The surface our binder covers is a mostly helical patch on a DUF86 domain-containing protein from Phaeodactylibacter sp. Hydrophobic side chains and histidines make up its middle, and charged residues, many of them basic, lie around the edges. All the structures and binding outcomes here are computed, and none has been measured in an experiment.

The target sequence: MRRKPQDKERLEHILEAANNIQEFTEGVSYEEYLQNKVLQYAIVKNFEIIGEAAHHLTKELKEKTKDKIEWRKITAFRHILVHDYWMIDFETVWNSKETKLDSLIEEVEKVIAGL

The starting design, a 67-residue helical minibinder: QKRRLSDDELRRLAKKFLNRIVNADDDDSEAAFEAVVAAIDAENLEDDQIPELYKLMLARSQNSDSQ

This is the structural model for those sequences.
């Protein structure tokens, strides 16, 4: 099997960051999250890592996997999130964790397995 | 002489600007985002509407059915 080490490492960074968010929020209610600035920024940092790693994936990998992973939306989310550091919409950050993160983890695991 | 948009106008603008970012080629996505930032500044919106526009764009980037 021939792998591109850079893509595999970037995918592993995505998984690690996504798993960090899940771990940090395990058993945490939305109300607890809104009262915890340290947690808020830890989640934001890990979403930034996900978007940065995704941006650096090769075009070949992104094209092959685009039916399962919306890479361009992941990149756009990171651009907006980083730009808005003083007006971060923490509700939207929480909703992204709630609705998108499990699917991303599952699909990235599949991509790594097929390398 | 700042302008104030209705909620529907802001949502349409957020859709327009997010689509410009998302539809850019990977090599151009940073430049496309920077162009959108400049275009938002050129809209000359009231100060409280600028964060709302970025919020609408951020929320829309999570939408799985964007066209």
């Amino acid at each position: 099997m021939r792998r591109k080490p850079q893509d595999k490492e970037r995918l592993e960074h995505i998984l690690e960051a996504a798993n960090n968010i899940q771990e940090f929020t395990e058993g945490v209610s939305y109300e607890e999250y809104l009262q915890n600035k340290v947690l808020q920024y830890a989640i934001v940092k890990n979403f930034e890592i996900i978007g940065e790693a995704a941006h650096h994936l090769t075009k070949e990998l992104k094209e092959k996997t685009k039916d399962k992973i919306e890479w361009r939306k992941i990149t756009a989310f990171r651009h907006i999130l980083v730009h808005d550091y003083w007006m971060i919409d923490f509700e939207t950050v929480w909703n992204s964790k709630e609705t998108k993160l499990d699917s991303l983890i599952e699909e990235v695991e599949k991509v790594i397995a097929g390398l | 002489q700042k302008r104030r948009l209705s909620d529907d106008e802001l949502r349409r603008l957020a859709k327009k600007f997010l689509n410009r970012i998302v539809n850019a080629d990977d090599d151009d996505s940073e430049a496309a985002f920077e162009a959108v930032v400049a275009a938002i500044d050129a809209e000359n919106l009231e100060d409280d509407q600028i964060p709302e526009l970025y919020k609408l764009m951020l929320a829309r980037s999570q939408n799985s059915d964007s066209q």

Helix 1 of the binder meets target R72, K73 and A76. Helix 2 lays F33 against target H79, I80 and H83, while helix 3 sets L58 among target F77, I80, L81 and T92. Each mutant is made from the best design so far and compared with it.

## D26N/P51A/L58I

The predicted verdict on D26N/P51A/L58I is sharply reduced binding. Beforehand, D26 in helix 2 only grazes the target's basic edge, while in helix 3 P51 rests on target M87 and L58 occupies the hydrophobic middle. Isoleucine branches closer to the backbone than leucine and may fit there poorly. But the mutant cannot be placed reliably on the target, and we cannot single out one of the three mutations.

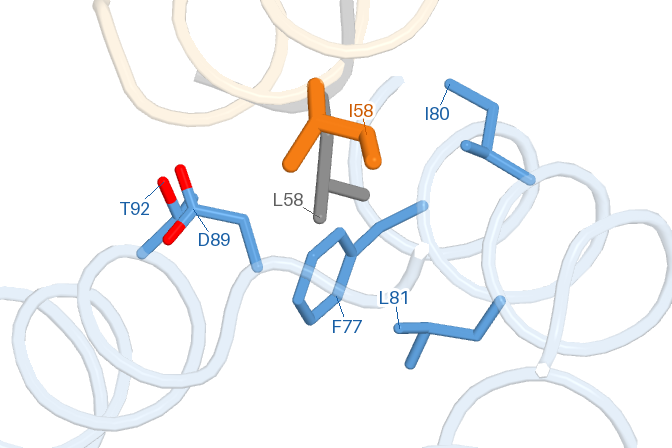
L58I, with the old side chain in gray, the new one in orange, and target F77, I80, L81, D89 and T92 in blue. Only one of the repeated predictions is pictured each time, with dashes for its possible hydrogen bonds; a bond that most other predictions lack is treated as absent in the text.

## E30K

For the binder carrying E30K, predicted association is strongly disfavored relative to the starting design. E30, in helix 2, lies against target H79, and with lysine no dependable complex emerges. Reversing the charge next to target R78 plausibly introduces repulsion.

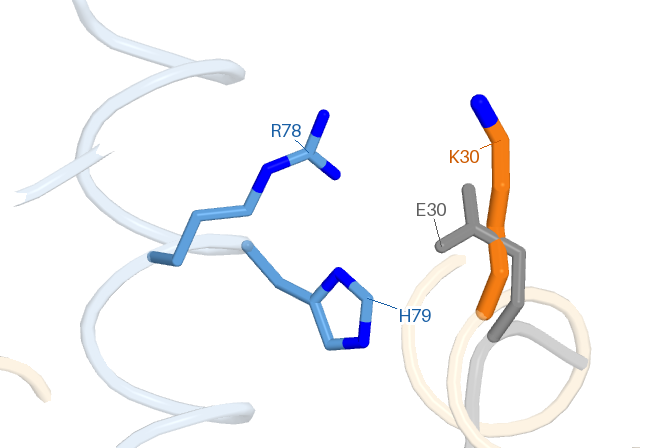
E30K beside target R78 and H79.

## A31E

Here's the takeaway for A31E: predicted binding holds steady. Neither alanine nor glutamate makes a lasting target contact from this helix 2 position, which probably explains why the added charge matters little. We keep the alanine.

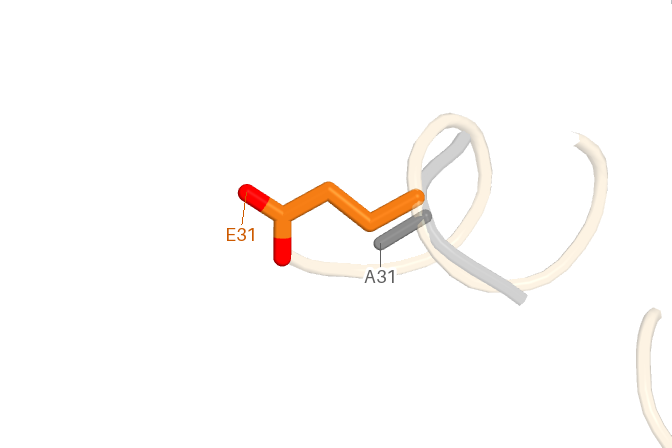
A31E, with no target residue near enough to draw.

## D26W/A59Y/S61Y

Our model estimates that D26W/A59Y/S61Y greatly diminishes binding. Originally, D26 skims the basic edge, and in helix 3 A59 hardly reaches target T92 while S61 sits against target F77. With three large aromatics, the binder has no trustworthy placement. Crowding is a reasonable guess, though we cannot say at which position.

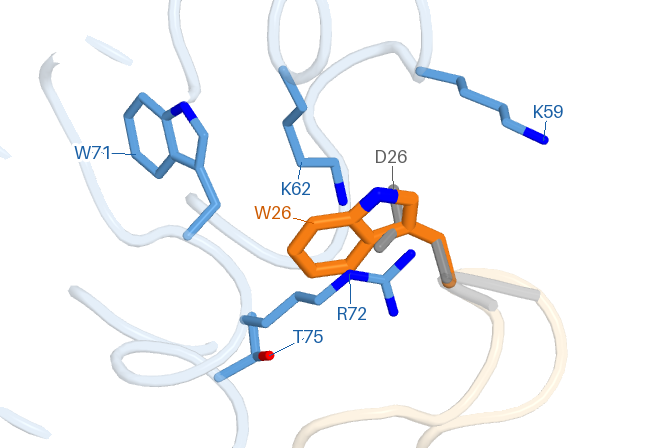
D26W among target K59, K62, W71, R72 and T75.

## F33E

Honestly, the F33E mutant looks like a big step backward in predicted binding. The helix 2 phenylalanine covers target H79, I80 and H83, a surface well suited to a broad nonpolar ring. Glutamate yields no convincing bound arrangement, probably because it gives up that packing and puts a charge where shedding water is costly.

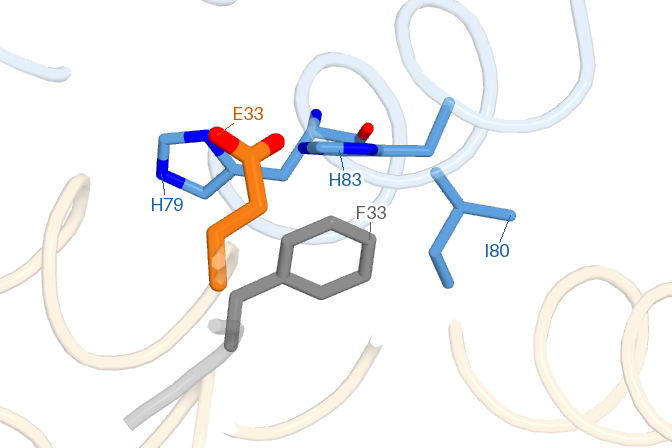
F33E facing target H79, I80 and H83.

## N63D

The N63D variant is predicted to be about as good a binder as the starting design. In the loop after helix 3, either residue makes a backbone hydrogen bond to target K73, a contact that need not depend on the side chain. Binder D65 gains a salt bridge to the same lysine without evident benefit, so we stay with the starting design.

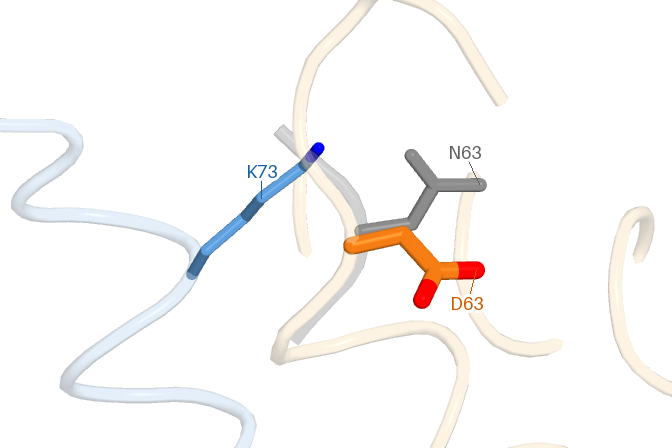
N63D next to target K73.

## S61A/Q62M

The computed verdict on S61A/Q62M is essentially unchanged binding. At the end of helix 3, alanine keeps serine's contact with target F77. Methionine, like glutamine, lies against target F77 and S96, but a backbone hydrogen bond to target K100 becomes simple packing. Elsewhere, binder A24 gains a backbone hydrogen bond to target R72. These exchanges may cancel, and the pair is set aside.

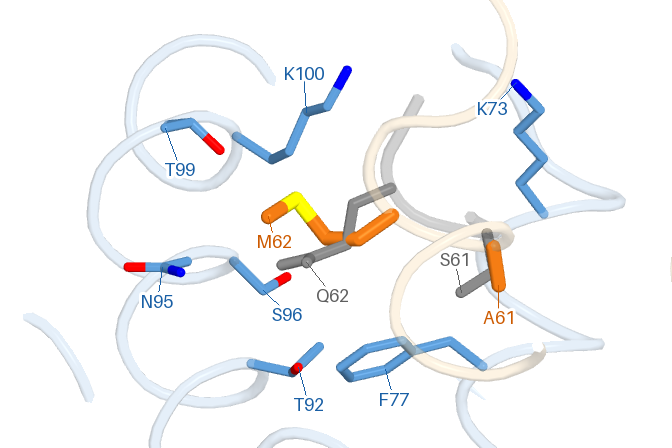
S61A/Q62M near target K73, F77, S96 and K100.

## S64L

For the binder carrying S64L, modelled association is favored over the starting design. This loop serine only brushes target E70, K73 and K100, whereas leucine settles against target N95. Binder N63 also gains hydrogen bonds to target E70 and K73, while binder Q62 loses its backbone bond to target K100. The larger nonpolar side chain may give the loop an anchor. S64L is carried forward.

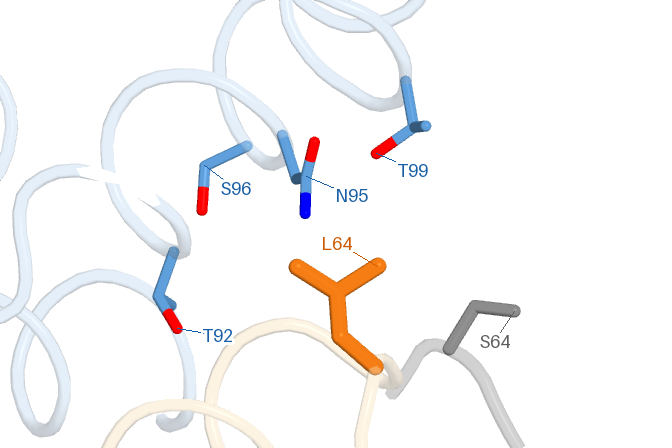
S64L near target T92, N95, S96 and T99, with the old binder overlaid on the new pose.

## S61A/Q62A

The takeaway for S61A/Q62A is that predicted binding improves. Binder A61 touches target A76 as well as F77, and binder A62 keeps target F77 while giving up S96. Alanine favors helices, and two small nonpolar groups may sit more snugly on this hydrophobic patch. The earlier S61A/Q62M mutant lacked S64L, so comparing the two does not isolate position 62. Both alanines join the best design so far.

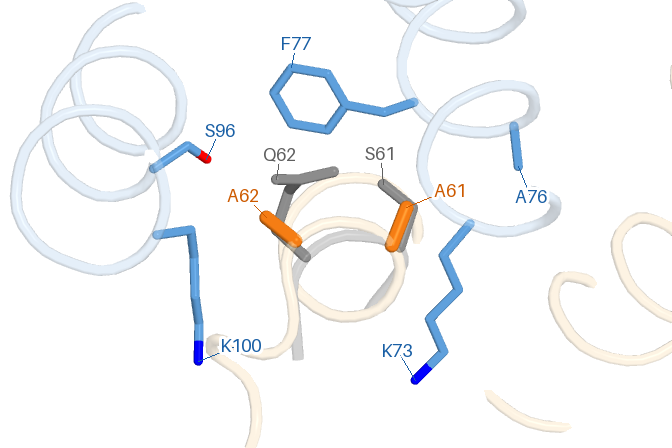
S61A/Q62A with target K73, A76, F77, S96 and K100.

## A61V

Our model estimates that A61V diminishes binding. Valine keeps alanine's contacts with target A76 and F77 and adds K73. However, binder V22 loses its packing against target R72, and binder N63 its hydrogen bond to target E70. The branched side chain may be too bulky here, nudging other parts of the binder out of place. Alanine stays.

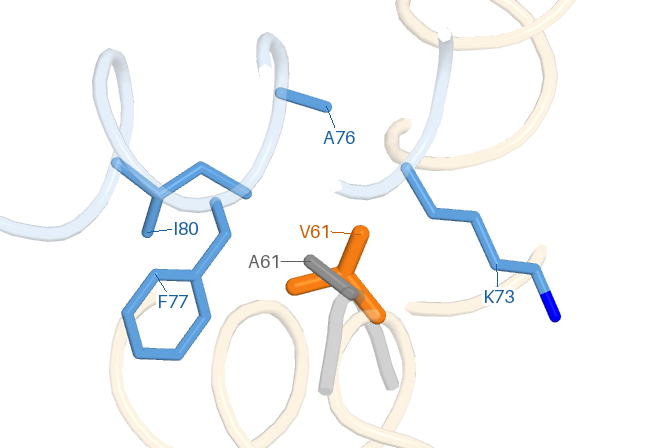
A61V against target K73, A76, F77 and I80.

## I21V/N23D/N63G

Honestly, I21V/N23D/N63G looks like an improvement in predicted binding. In helix 1, valine retains isoleucine's contact with target A76, and position 23 still only grazes target R72. In the loop, glycine trades asparagine's hydrogen bonds to target E70 and K73 for a backbone bond to target K100. Glycine's flexibility could help, as could an acid near the arginine, but no mutation earns the credit alone. All three are kept.

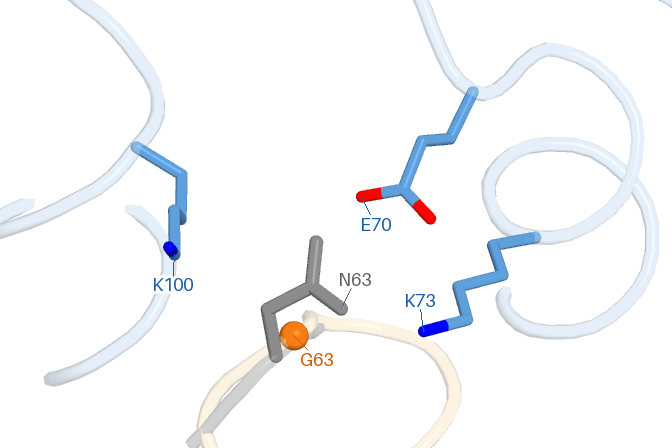
N63G with target E70, K73 and K100.

## A59K

Against this target, the A59K variant is expected to be a better binder than the best design so far. Alanine in helix 3 scarcely reaches target T92, while the longer lysine packs against it. The added contact, perhaps with some attraction to nearby target D89, seems to outweigh the loss of binder G63's backbone bond to target K100. We carry A59K forward.

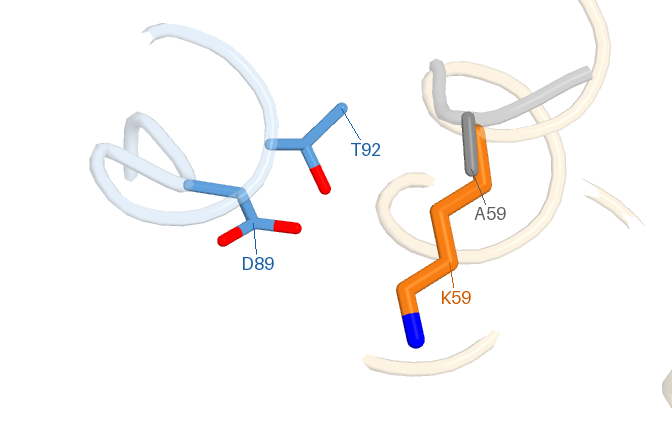
A59K beside target D89 and T92.

## Y54Q

The verdict on Y54Q is little change in predicted binding. The helix 3 tyrosine rests on target H83 and D84. Glutamine lets go of that histidine, hydrogen-bonds to target D84 and touches target M87. The new contacts may compensate for the lost ring, but tyrosine remains in place.

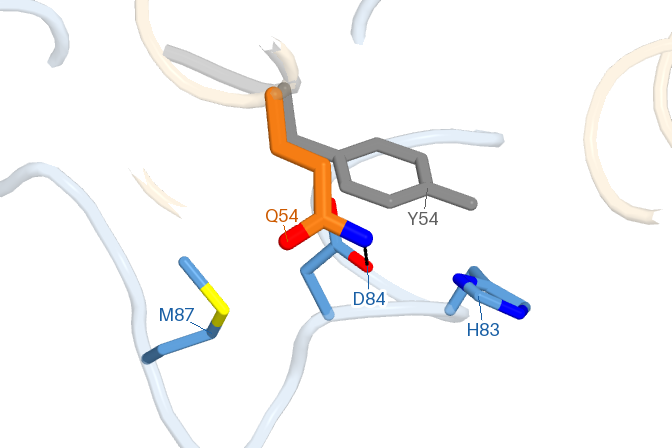
Y54Q near target H83, D84 and M87.

## K55R

With K55R, computed association is on par with the best design so far. Both side chains reach from helix 3 to lie against target D89. Charge and contact are preserved, which probably accounts for the tie, and we keep lysine.

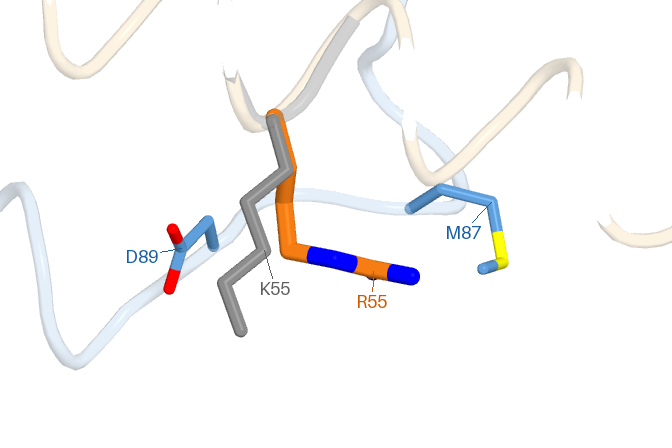
K55R alongside target M87 and D89.

## S29D

Here's the takeaway for S29D: modelled binding holds steady. The helix 2 serine hydrogen-bonds to target H79. Aspartate keeps that bond, adds one to target H55, forms a salt bridge with target R72 and packs against all three. Binder V21 also gains a backbone bond to that arginine. These richer contacts do not explain the flat result, though the cost of stripping water from charges may offset them. S29D is not kept.

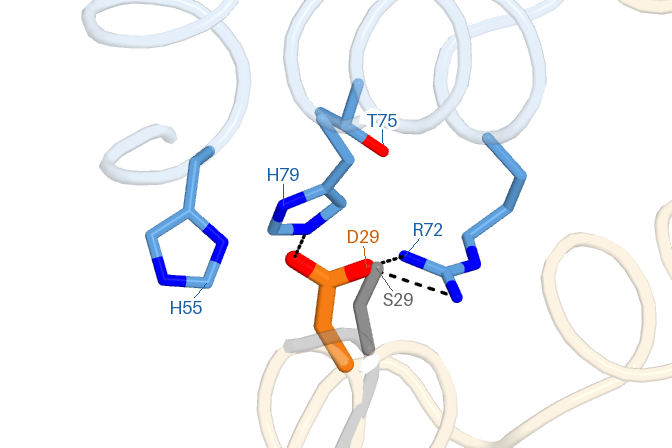
S29D among target H55, R72, T75 and H79.

## E30L/F33M

Our model estimates that E30L/F33M leaves binding about where it is. In helix 2, leucine takes over glutamate's contact with target H79, and methionine covers target H79, I80 and H83 as phenylalanine does. Binder M57 picks up target I80, while binder Y54 loses target H83. Set beside E30K and F33E, this suggests that these sites accept nonpolar replacements more readily than those new charges. Neither mutation goes forward.

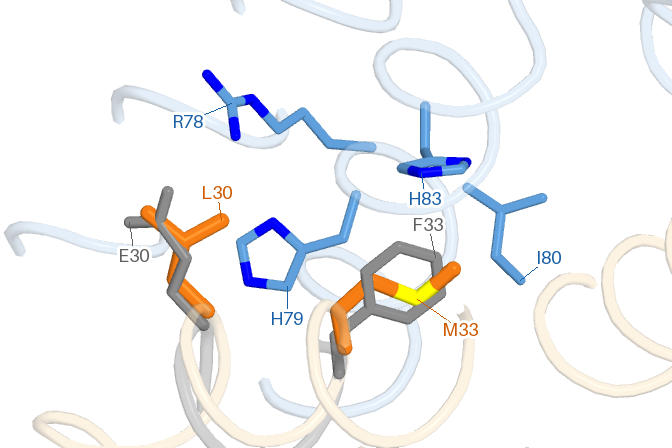
E30L/F33M facing target R78, H79, I80 and H83.

## Y54F/R60N

The Y54F/R60N variant is predicted to bind about as well as the best design so far. Phenylalanine keeps tyrosine's packing against target H83 and D84 and adds M87, suggesting that the hydroxyl is dispensable. Further along helix 3, position 60 only skims target K73 with either side chain. This pair is also left behind.

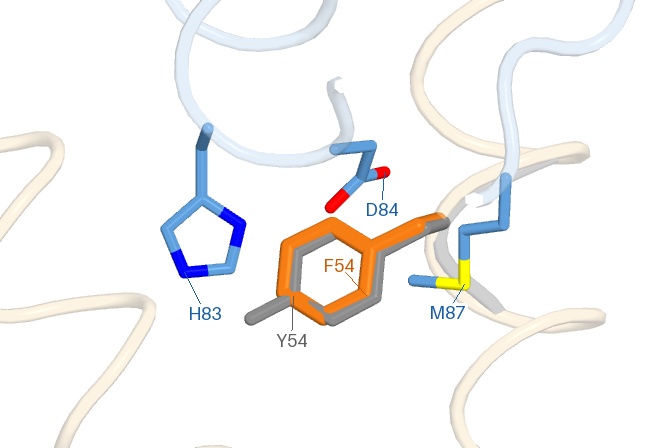
Y54F with target H83, D84 and M87.

## What this target wants

The best design overall carries I21V/N23D/A59K/S61A/Q62A/N63G/S64L. It is predicted to bind far better than the starting design, with a confidently modelled interface.

Its sequence: QKRRLSDDELRRLAKKFLNRVVDADDDDSEAAFEAVVAAIDAENLEDDQIPELYKLMLKRAAGLDSQ

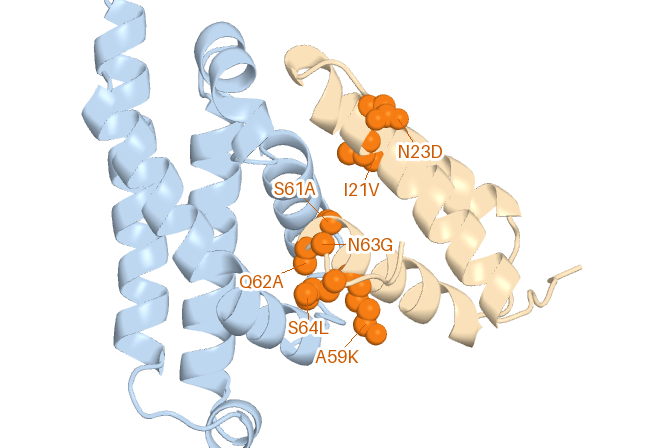
The whole final complex, with the target pale blue, the binder pale orange, and side chains that differ from the start as orange spheres.

The predictions favor a nonpolar center, with binder F33 over target H79, I80 and H83, and binder L58 against target F77, I80, L81 and T92. Methionine is tolerated at binder position 33, at least alongside E30L. Where helix 3 passes target A76 and F77, they favor small side chains, with alanines at binder positions 61 and 62. Longer ones pay off nearby: binder K59 reaches target T92, and binder L64 reaches target N95.

Around the edge, binder D25, D26 and D27 form salt bridges with the basic patch of target K59, K62 and R72, so acids appear to suit that stretch. Binder V21, D23 and G63 are supported only as a set. Binder positions 29, 31, 54 and 55 tolerate the substitutions tried, and extra polar contacts there bring no clear predicted gain.

The predictions argue against lysine at binder position 30, glutamate at 33 and valine at 61. They also disfavor D26N/P51A/L58I and D26W/A59Y/S61Y, both of which remove binder D26, though neither isolates it. Overall, they favor keeping the center nonpolar, the side chains at the end of helix 3 small, and acidic residues facing the target's basic edge.